# Side-chain changes in a minibinder against acetolactate synthase

A phenylalanine ends the target chain and, together with neighbouring strands, loops and a helix, forms the site examined here. The target was a Paracoccaceae acetolactate synthase, or possibly one domain of it, and the binder was a 94-residue miniprotein.

Target sequence: MRNTLIKTVALAGLATAPLLAEPLITVPSGQSVRFFEQRDEPESGITRLRFIAPDLASPLKRPSFEDLTLDLEALCLEFGLQKLPPNVRQPVQIIVSLSAQPIEFGIANPDVVQVFEAFSVENETCMLEMF

Starting binder: MIVKLPVEDIEKVIEVLRRLKEEYKKEGEGIKIKIVEDNPNEYGVRVLKSGKTVAFYLAKGEDSVVANVFPPDDEDSKKLAEDFLKVLKEELEK

Predicted starting complex, target first:
Amino acid sequence: MRNTLIKTVALAGLATAPLLAEPLITVPSGQSVRFFEQRDEPESGITRLRFIAPDLASPLKRPSFEDLTLDLEALCLEFGLQKLPPNVRQPVQIIVSLSAQPIEFGIANPDVVQVFEAFSVENETCMLEMF
Amino acid sequence: MIVKLPVEDIEKVIEVLRRLKEEYKKEGEGIKIKIVEDNPNEYGVRVLKSGKTVAFYLAKGEDSVVANVFPPDDEDSKKLAEDFLKVLKEELEK
Repeated sequence: MRNTLIKTVALAGLATAPLLAEPLITVPSGQSVRFFEQRDEPESGITRLRFIAPDLASPLKRPSFEDLTLDLEALCLEFGLQKLPPNVRQPVQIIVSLSAQPIEFGIANPDVVQVFEAFSVENETCMLEMF
Repeated sequence: MIVKLPVEDIEKVIEVLRRLKEEYKKEGEGIKIKIVEDNPNEYGVRVLKSGKTVAFYLAKGEDSVVANVFPPDDEDSKKLAEDFLKVLKEELEK
């Protein structure tokens, strides 16, 4: 009799790469965004949230600067507020960054397209610094 | 567009940018500057003129401060970025 052996298909679905990848984050521009890392300086009131957005490197796919600003604001509101460390000192600043690929914090990376913005936190909202 | 500035000291670049920010505010030239520090070695700079905004990533490198211009959306923004970088370089060379 017959082993209808289709089990090989099920095992392929457990590839470690999907389990290690951060989930895609929904942002206003619709570009692909993934969380990369958080770096905190709570004694200075600073929380840094760093994200990867590969489409920044593509002239055809890169969102407009206006749409990128909306993405940064949405990331602060949707992720930044809830990721604030306990005992963070006032005033609170959340720095949100998007880069086309992973880059080491604090190291000059002139070949990588990146953008970041700082937000203050007031009344559970992210406030972009005015010009 | 990647530009090396004629200085090694990023604090001098930021000092010049803050002076230009104040000068433009007083003179009403319609140019506005915002400076964002990520850390002492890396800054984001935004320049607004006539509804167009351009962004610069400034980083302290080994030999000089590097400015990386976020790719502009249109020709007016490209010209704004080029014109501002020219002013910045001239001020740093004084």

All structures and effects below were predicted by computation, and none was measured experimentally. Each mutant was built on and compared with the reference, the best design up to that point. Changes always refer to the binder.

## N68R

Binder Asn68, in the fifth strand, hydrogen-bonded to the backbone of target Pro110. Its replacement by arginine was predicted to be neutral. Arginine kept the bond and reached target Val113, but gains and losses elsewhere may have cancelled out. The starting design remained the reference.

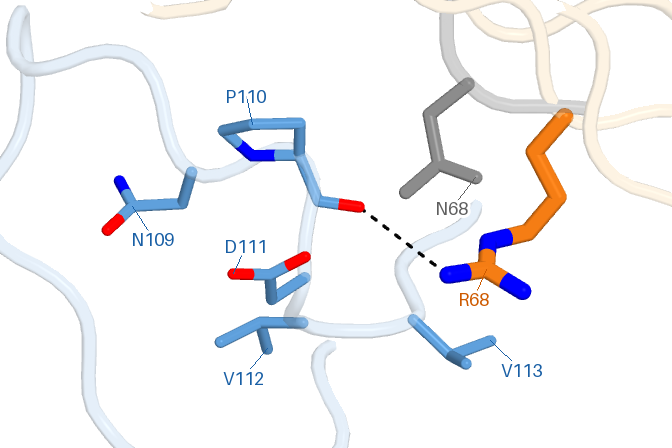
N68R beside target Asn109 to Val113, with the old side chain gray, the new one orange and the target blue. Throughout, dashed lines are the polar contacts of just the one model drawn; the text goes by what most predictions agree on, which may be fewer bonds.

## I2V

Ile2, in the binder's first strand, rested against target Asp111. Shortening it to valine was predicted to be tolerated. Valine made no lasting contact with the target, suggesting that this position contributed little, and it was not adopted.

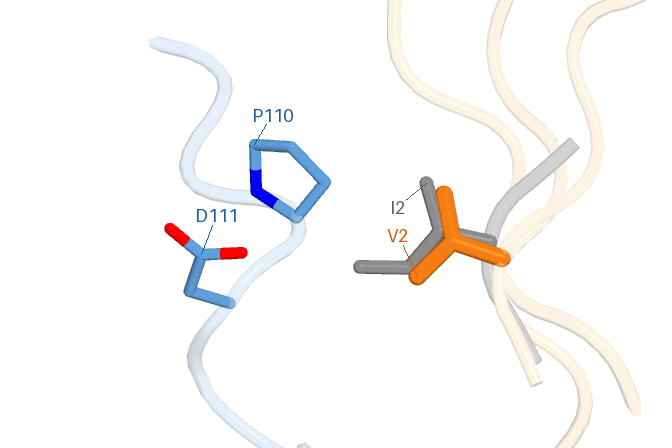
I2V with target Pro110 and Asp111.

## A55D

Binder Ala55, in the fourth strand, lay against target Phe65. The aspartate mutant was predicted to bind more weakly and was dropped. Aspartate still touched the ring, but binder Arg46 lost its hydrogen bond to the target Phe116 backbone. A carboxylate is costly to strip of water, and an aromatic neighbour probably offered little compensation.

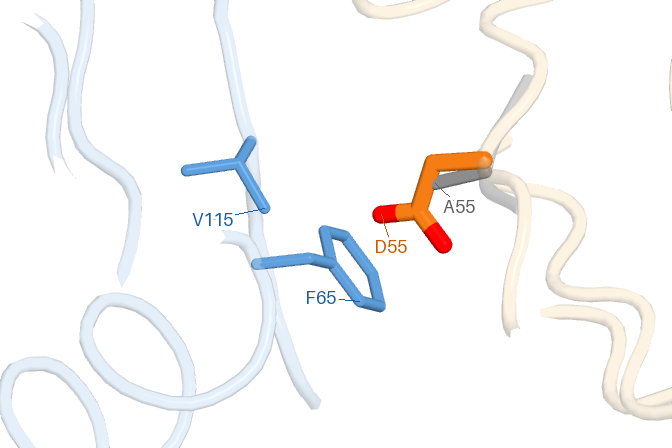
A55D with target Phe65 and Val115.

## I2Y

Binder Ile2, the neighbour of target Asp111, was next enlarged to tyrosine. The predicted effect was neutral, and isoleucine stayed. The ring leaned on target Pro110 instead, so this position apparently accommodated both smaller and larger side chains.

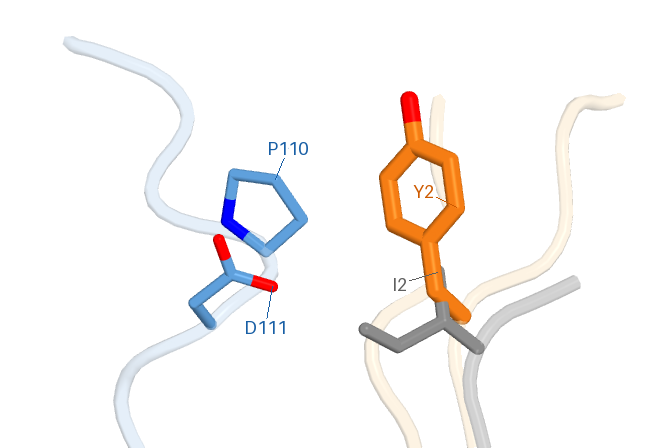
I2Y with target Pro110 and Asp111.

## F70N

From a binder loop, Phe70 contacted target Arg62, Phe65, Leu68, Val113 and Val115. Asparagine here was predicted to impair binding and was rejected. It only grazed target Arg62 and Phe65, and a short polar amide presumably could not replace a ring across this largely hydrophobic patch.

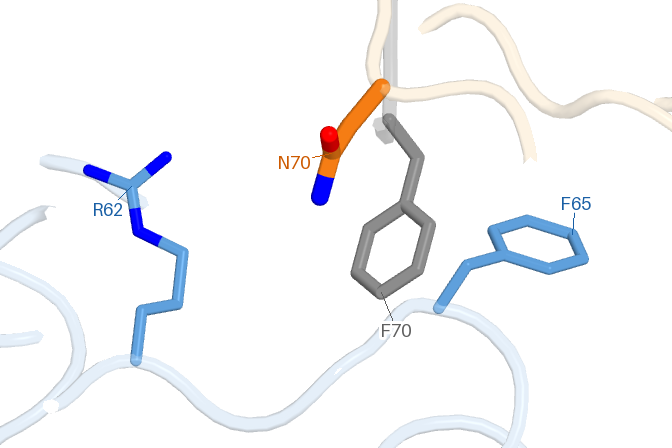
F70N with target Arg62 and Phe65, the old binder superimposed on the new pose.

## V66S

Val66, in the binder's fifth strand, sat against target Pro110. A change to serine was predicted to be tolerated, leaving the reference as it was. Serine scarcely reached the proline, while hydrogen bonds were both made and broken elsewhere. The valine contact therefore seemed dispensable.

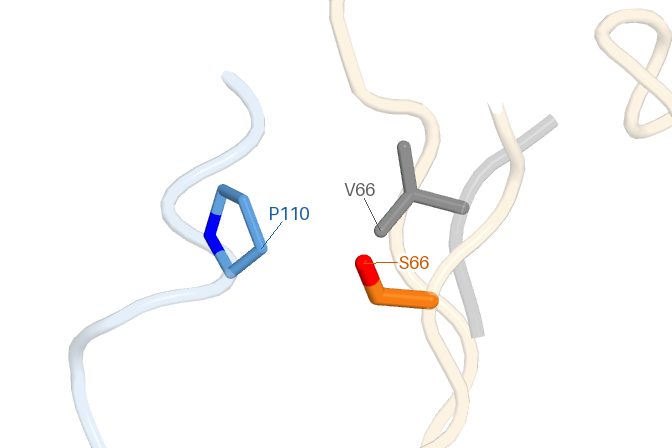
V66S with target Pro110.

## K94Q

Lys94, the binder's C-terminal residue, had no persistent contact with the target. Glutamine in its place was predicted to improve binding, and this mutant became the reference. Glutamine was equally uninvolved at the interface, so the contacts did not explain the gain.

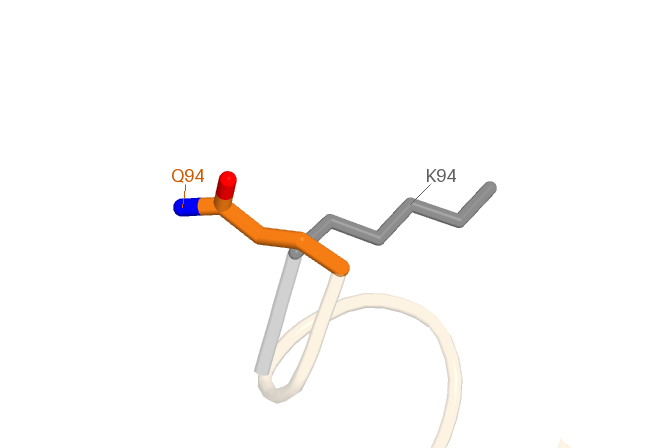
K94Q, with no target residue near enough to be drawn.

## A55Q

Binder Ala55, resting on target Phe65, was replaced by glutamine. The change was predicted to be strongly deleterious and was discarded. Glutamine retained that contact, reached target Val115 and hydrogen-bonded to the target Gln114 backbone, so added contacts were no guarantee of improvement. Together with the aspartate result, this suggested a tight space suited to a small nonpolar residue.

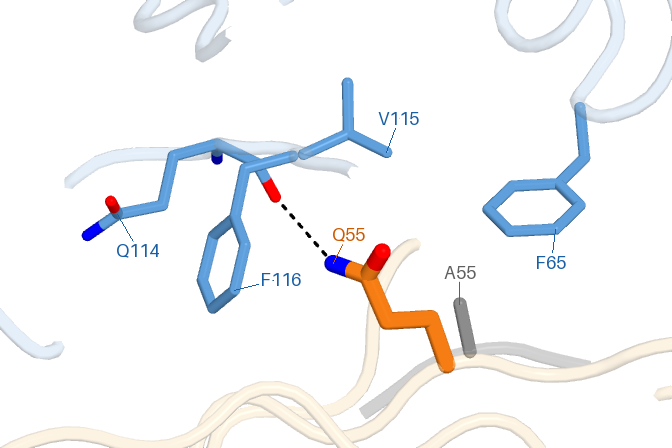
A55Q with target Phe65, Gln114, Val115 and Phe116.

## I33V

Ile33, in the binder's second strand, only brushed target Phe131. The valine mutant was predicted to bind more weakly and was not kept. Its own contact was similarly slight, but binder Tyr57 lost its hold on target Asn109. Since both of its sequence neighbours faced the target, residue 33 probably pointed into the binder's core, where a missing methyl group could loosen the sheet.

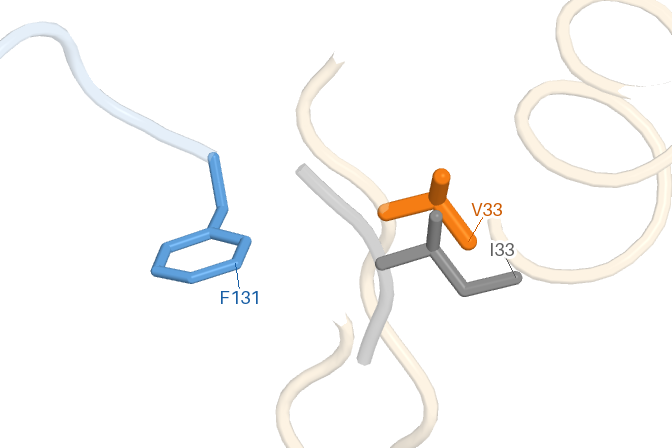
I33V with target Phe131.

## N39L

Binder Asn39, in the second strand, lay against target Phe105. Substituting leucine was predicted to be very damaging, and asparagine was retained. Leucine still met the ring, but binder Tyr57 parted from target Asn109. Although a hydrophobic residue might seem a natural partner for phenylalanine, the compact polar amide may have been needed to maintain the local geometry.

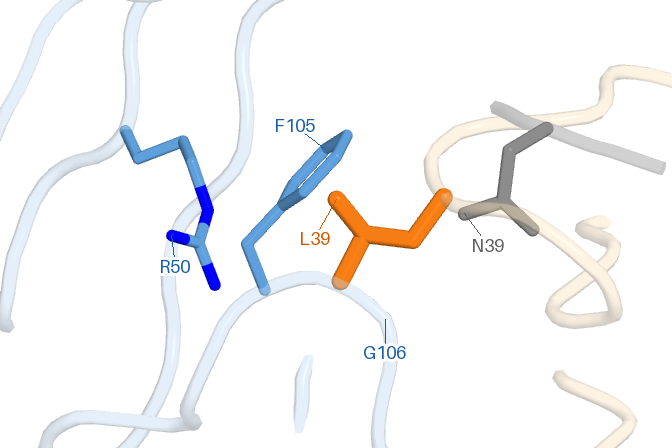
N39L with target Arg50, Phe105 and Gly106.

## Y57S

Tyr57, in the binder's fourth strand, hydrogen-bonded to the backbone of target Asn109 and contacted that residue, Pro110, Gln114 and Phe116. Serine was predicted to impair binding and was set aside. It made no stable target contact, probably because it lacked both the ring's surface and the length to deliver its hydroxyl to the backbone.

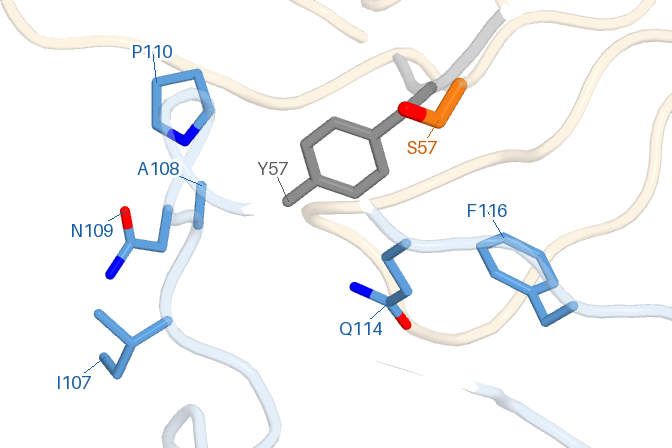
Y57S with target Ile107 to Pro110, Gln114 and Phe116.

## L48R

Binder Leu48, in the third strand, lay against target Phe131. Arginine at this position was predicted to be advantageous and joined K94Q in the reference. It preserved the contact, while binder Lys21 gained a salt bridge to target Glu129 and binder Asp73 lost a hydrogen bond to the target Phe65 backbone. Arginine can lay its guanidinium group on an aromatic ring, and its charge may also have suited the acidic end of the target chain.

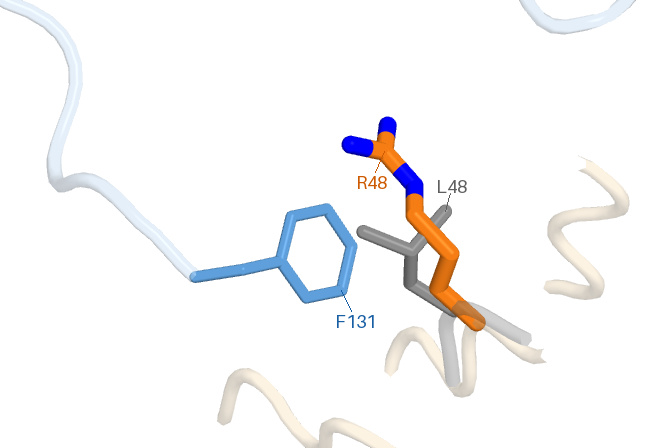
L48R with target Phe131.

## N39H

Binder Asn39, beside target Phe105, was changed to histidine. This mutant was predicted to bind far more weakly and was rejected. Histidine touched target Phe105 and Gly106, but binder Tyr57 no longer rested on target Asn109, nor binder Phe70 on target Val115. With both leucine and histidine disfavoured, polarity alone seemed insufficient, and asparagine's size and shape probably mattered.

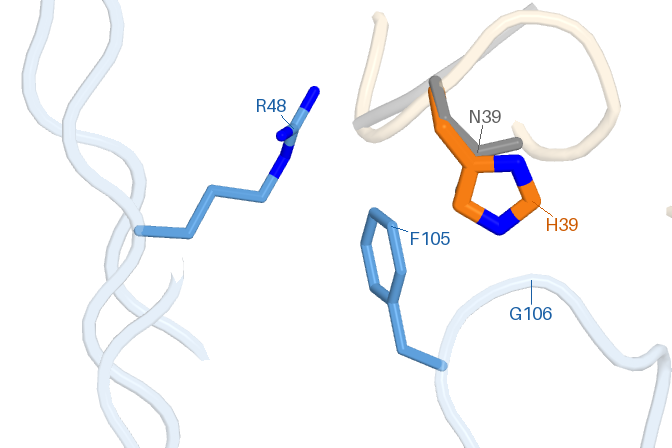
N39H with target Arg48, Phe105 and Gly106.

## I33Y

Binder Ile33, marginally in contact with target Phe131, was replaced by tyrosine. The predicted effect was severely deleterious, so isoleucine stayed. The interface contacts were essentially unchanged and offered no explanation. A close fit within the binder's core, underfilled by valine and overfilled by tyrosine, would account for both mutants.

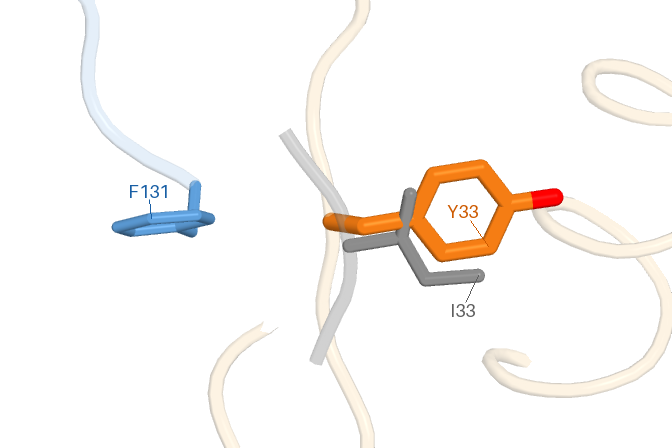
I33Y with target Phe131.

## R48F

Binder Arg48, which lay against target Phe131, was exchanged for phenylalanine. The change was predicted to be damaging and was not carried forward. The new ring kept the same partner, and no other contact changed. Arginine's advantage over both leucine and phenylalanine thus probably came from its charge or flexibility.

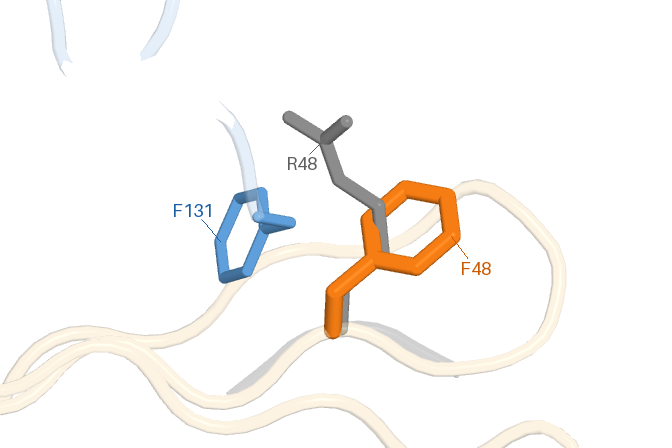
R48F with target Phe131.

## N68R with K94Q and L48R

Binder Asn68, hydrogen-bonded to the target Pro110 backbone, was again changed to arginine, now alongside K94Q and L48R. It was predicted to be beneficial and entered the reference. Arginine made the same backbone bond without any new contact, leaving the gain unexplained. The contrast with its earlier neutral result could reflect the altered background or variability in the predictions.

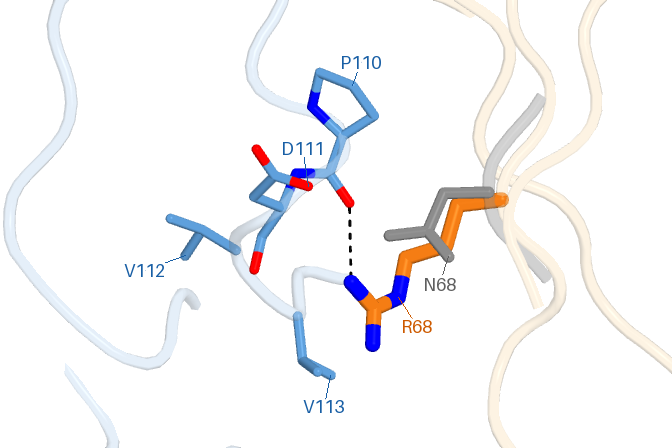
N68R with target Pro110 to Val113.

## The resulting design

The best design combined L48R, N68R and K94Q. It was predicted to bind far more tightly than the starting binder, and its interface was modelled with confidence.

Final binder: MIVKLPVEDIEKVIEVLRRLKEEYKKEGEGIKIKIVEDNPNEYGVRVRKSGKTVAFYLAKGEDSVVARVFPPDDEDSKKLAEDFLKVLKEELEQ

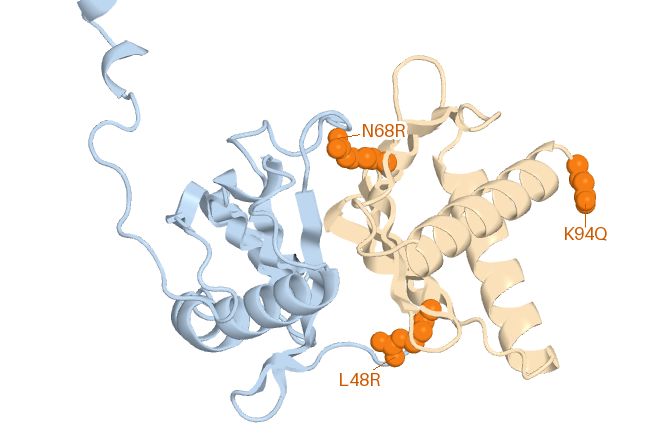
The final complex, with the target pale blue, the binder pale orange and the side chains that differ from the start as orange spheres.

## What the predictions favour at this site

The predictions favoured large aromatic side chains at two binder positions: Phe70 on the hydrophobic patch around target Phe65, and Tyr57 against target Gln114 and Phe116, with a bond to the target Asn109 backbone. They also favoured a small alanine at binder position 55, facing target Phe65, and asparagine at 39, beside target Phe105. Arginine was preferred at binder position 48, against target Phe131, and, in the later background only, at 68, bonded to the target Pro110 backbone.

Salt bridges completed the modelled interface, joining binder Lys34 and Arg46 to target Glu117, binder Lys21 to target Glu129, and binder Asp38 to target Arg48. These binder residues were never varied, so their importance remained an inference. Binder positions 2 and 66 tolerated the changes tried, and glutamine at 94 was favoured without touching the target.

The predictions argued against small polar replacements for binder Tyr57 and Phe70, larger polar residues at 55, leucine or histidine at 39, phenylalanine in place of arginine at 48, and shrinking or enlarging Ile33, which probably supported the binding face from within.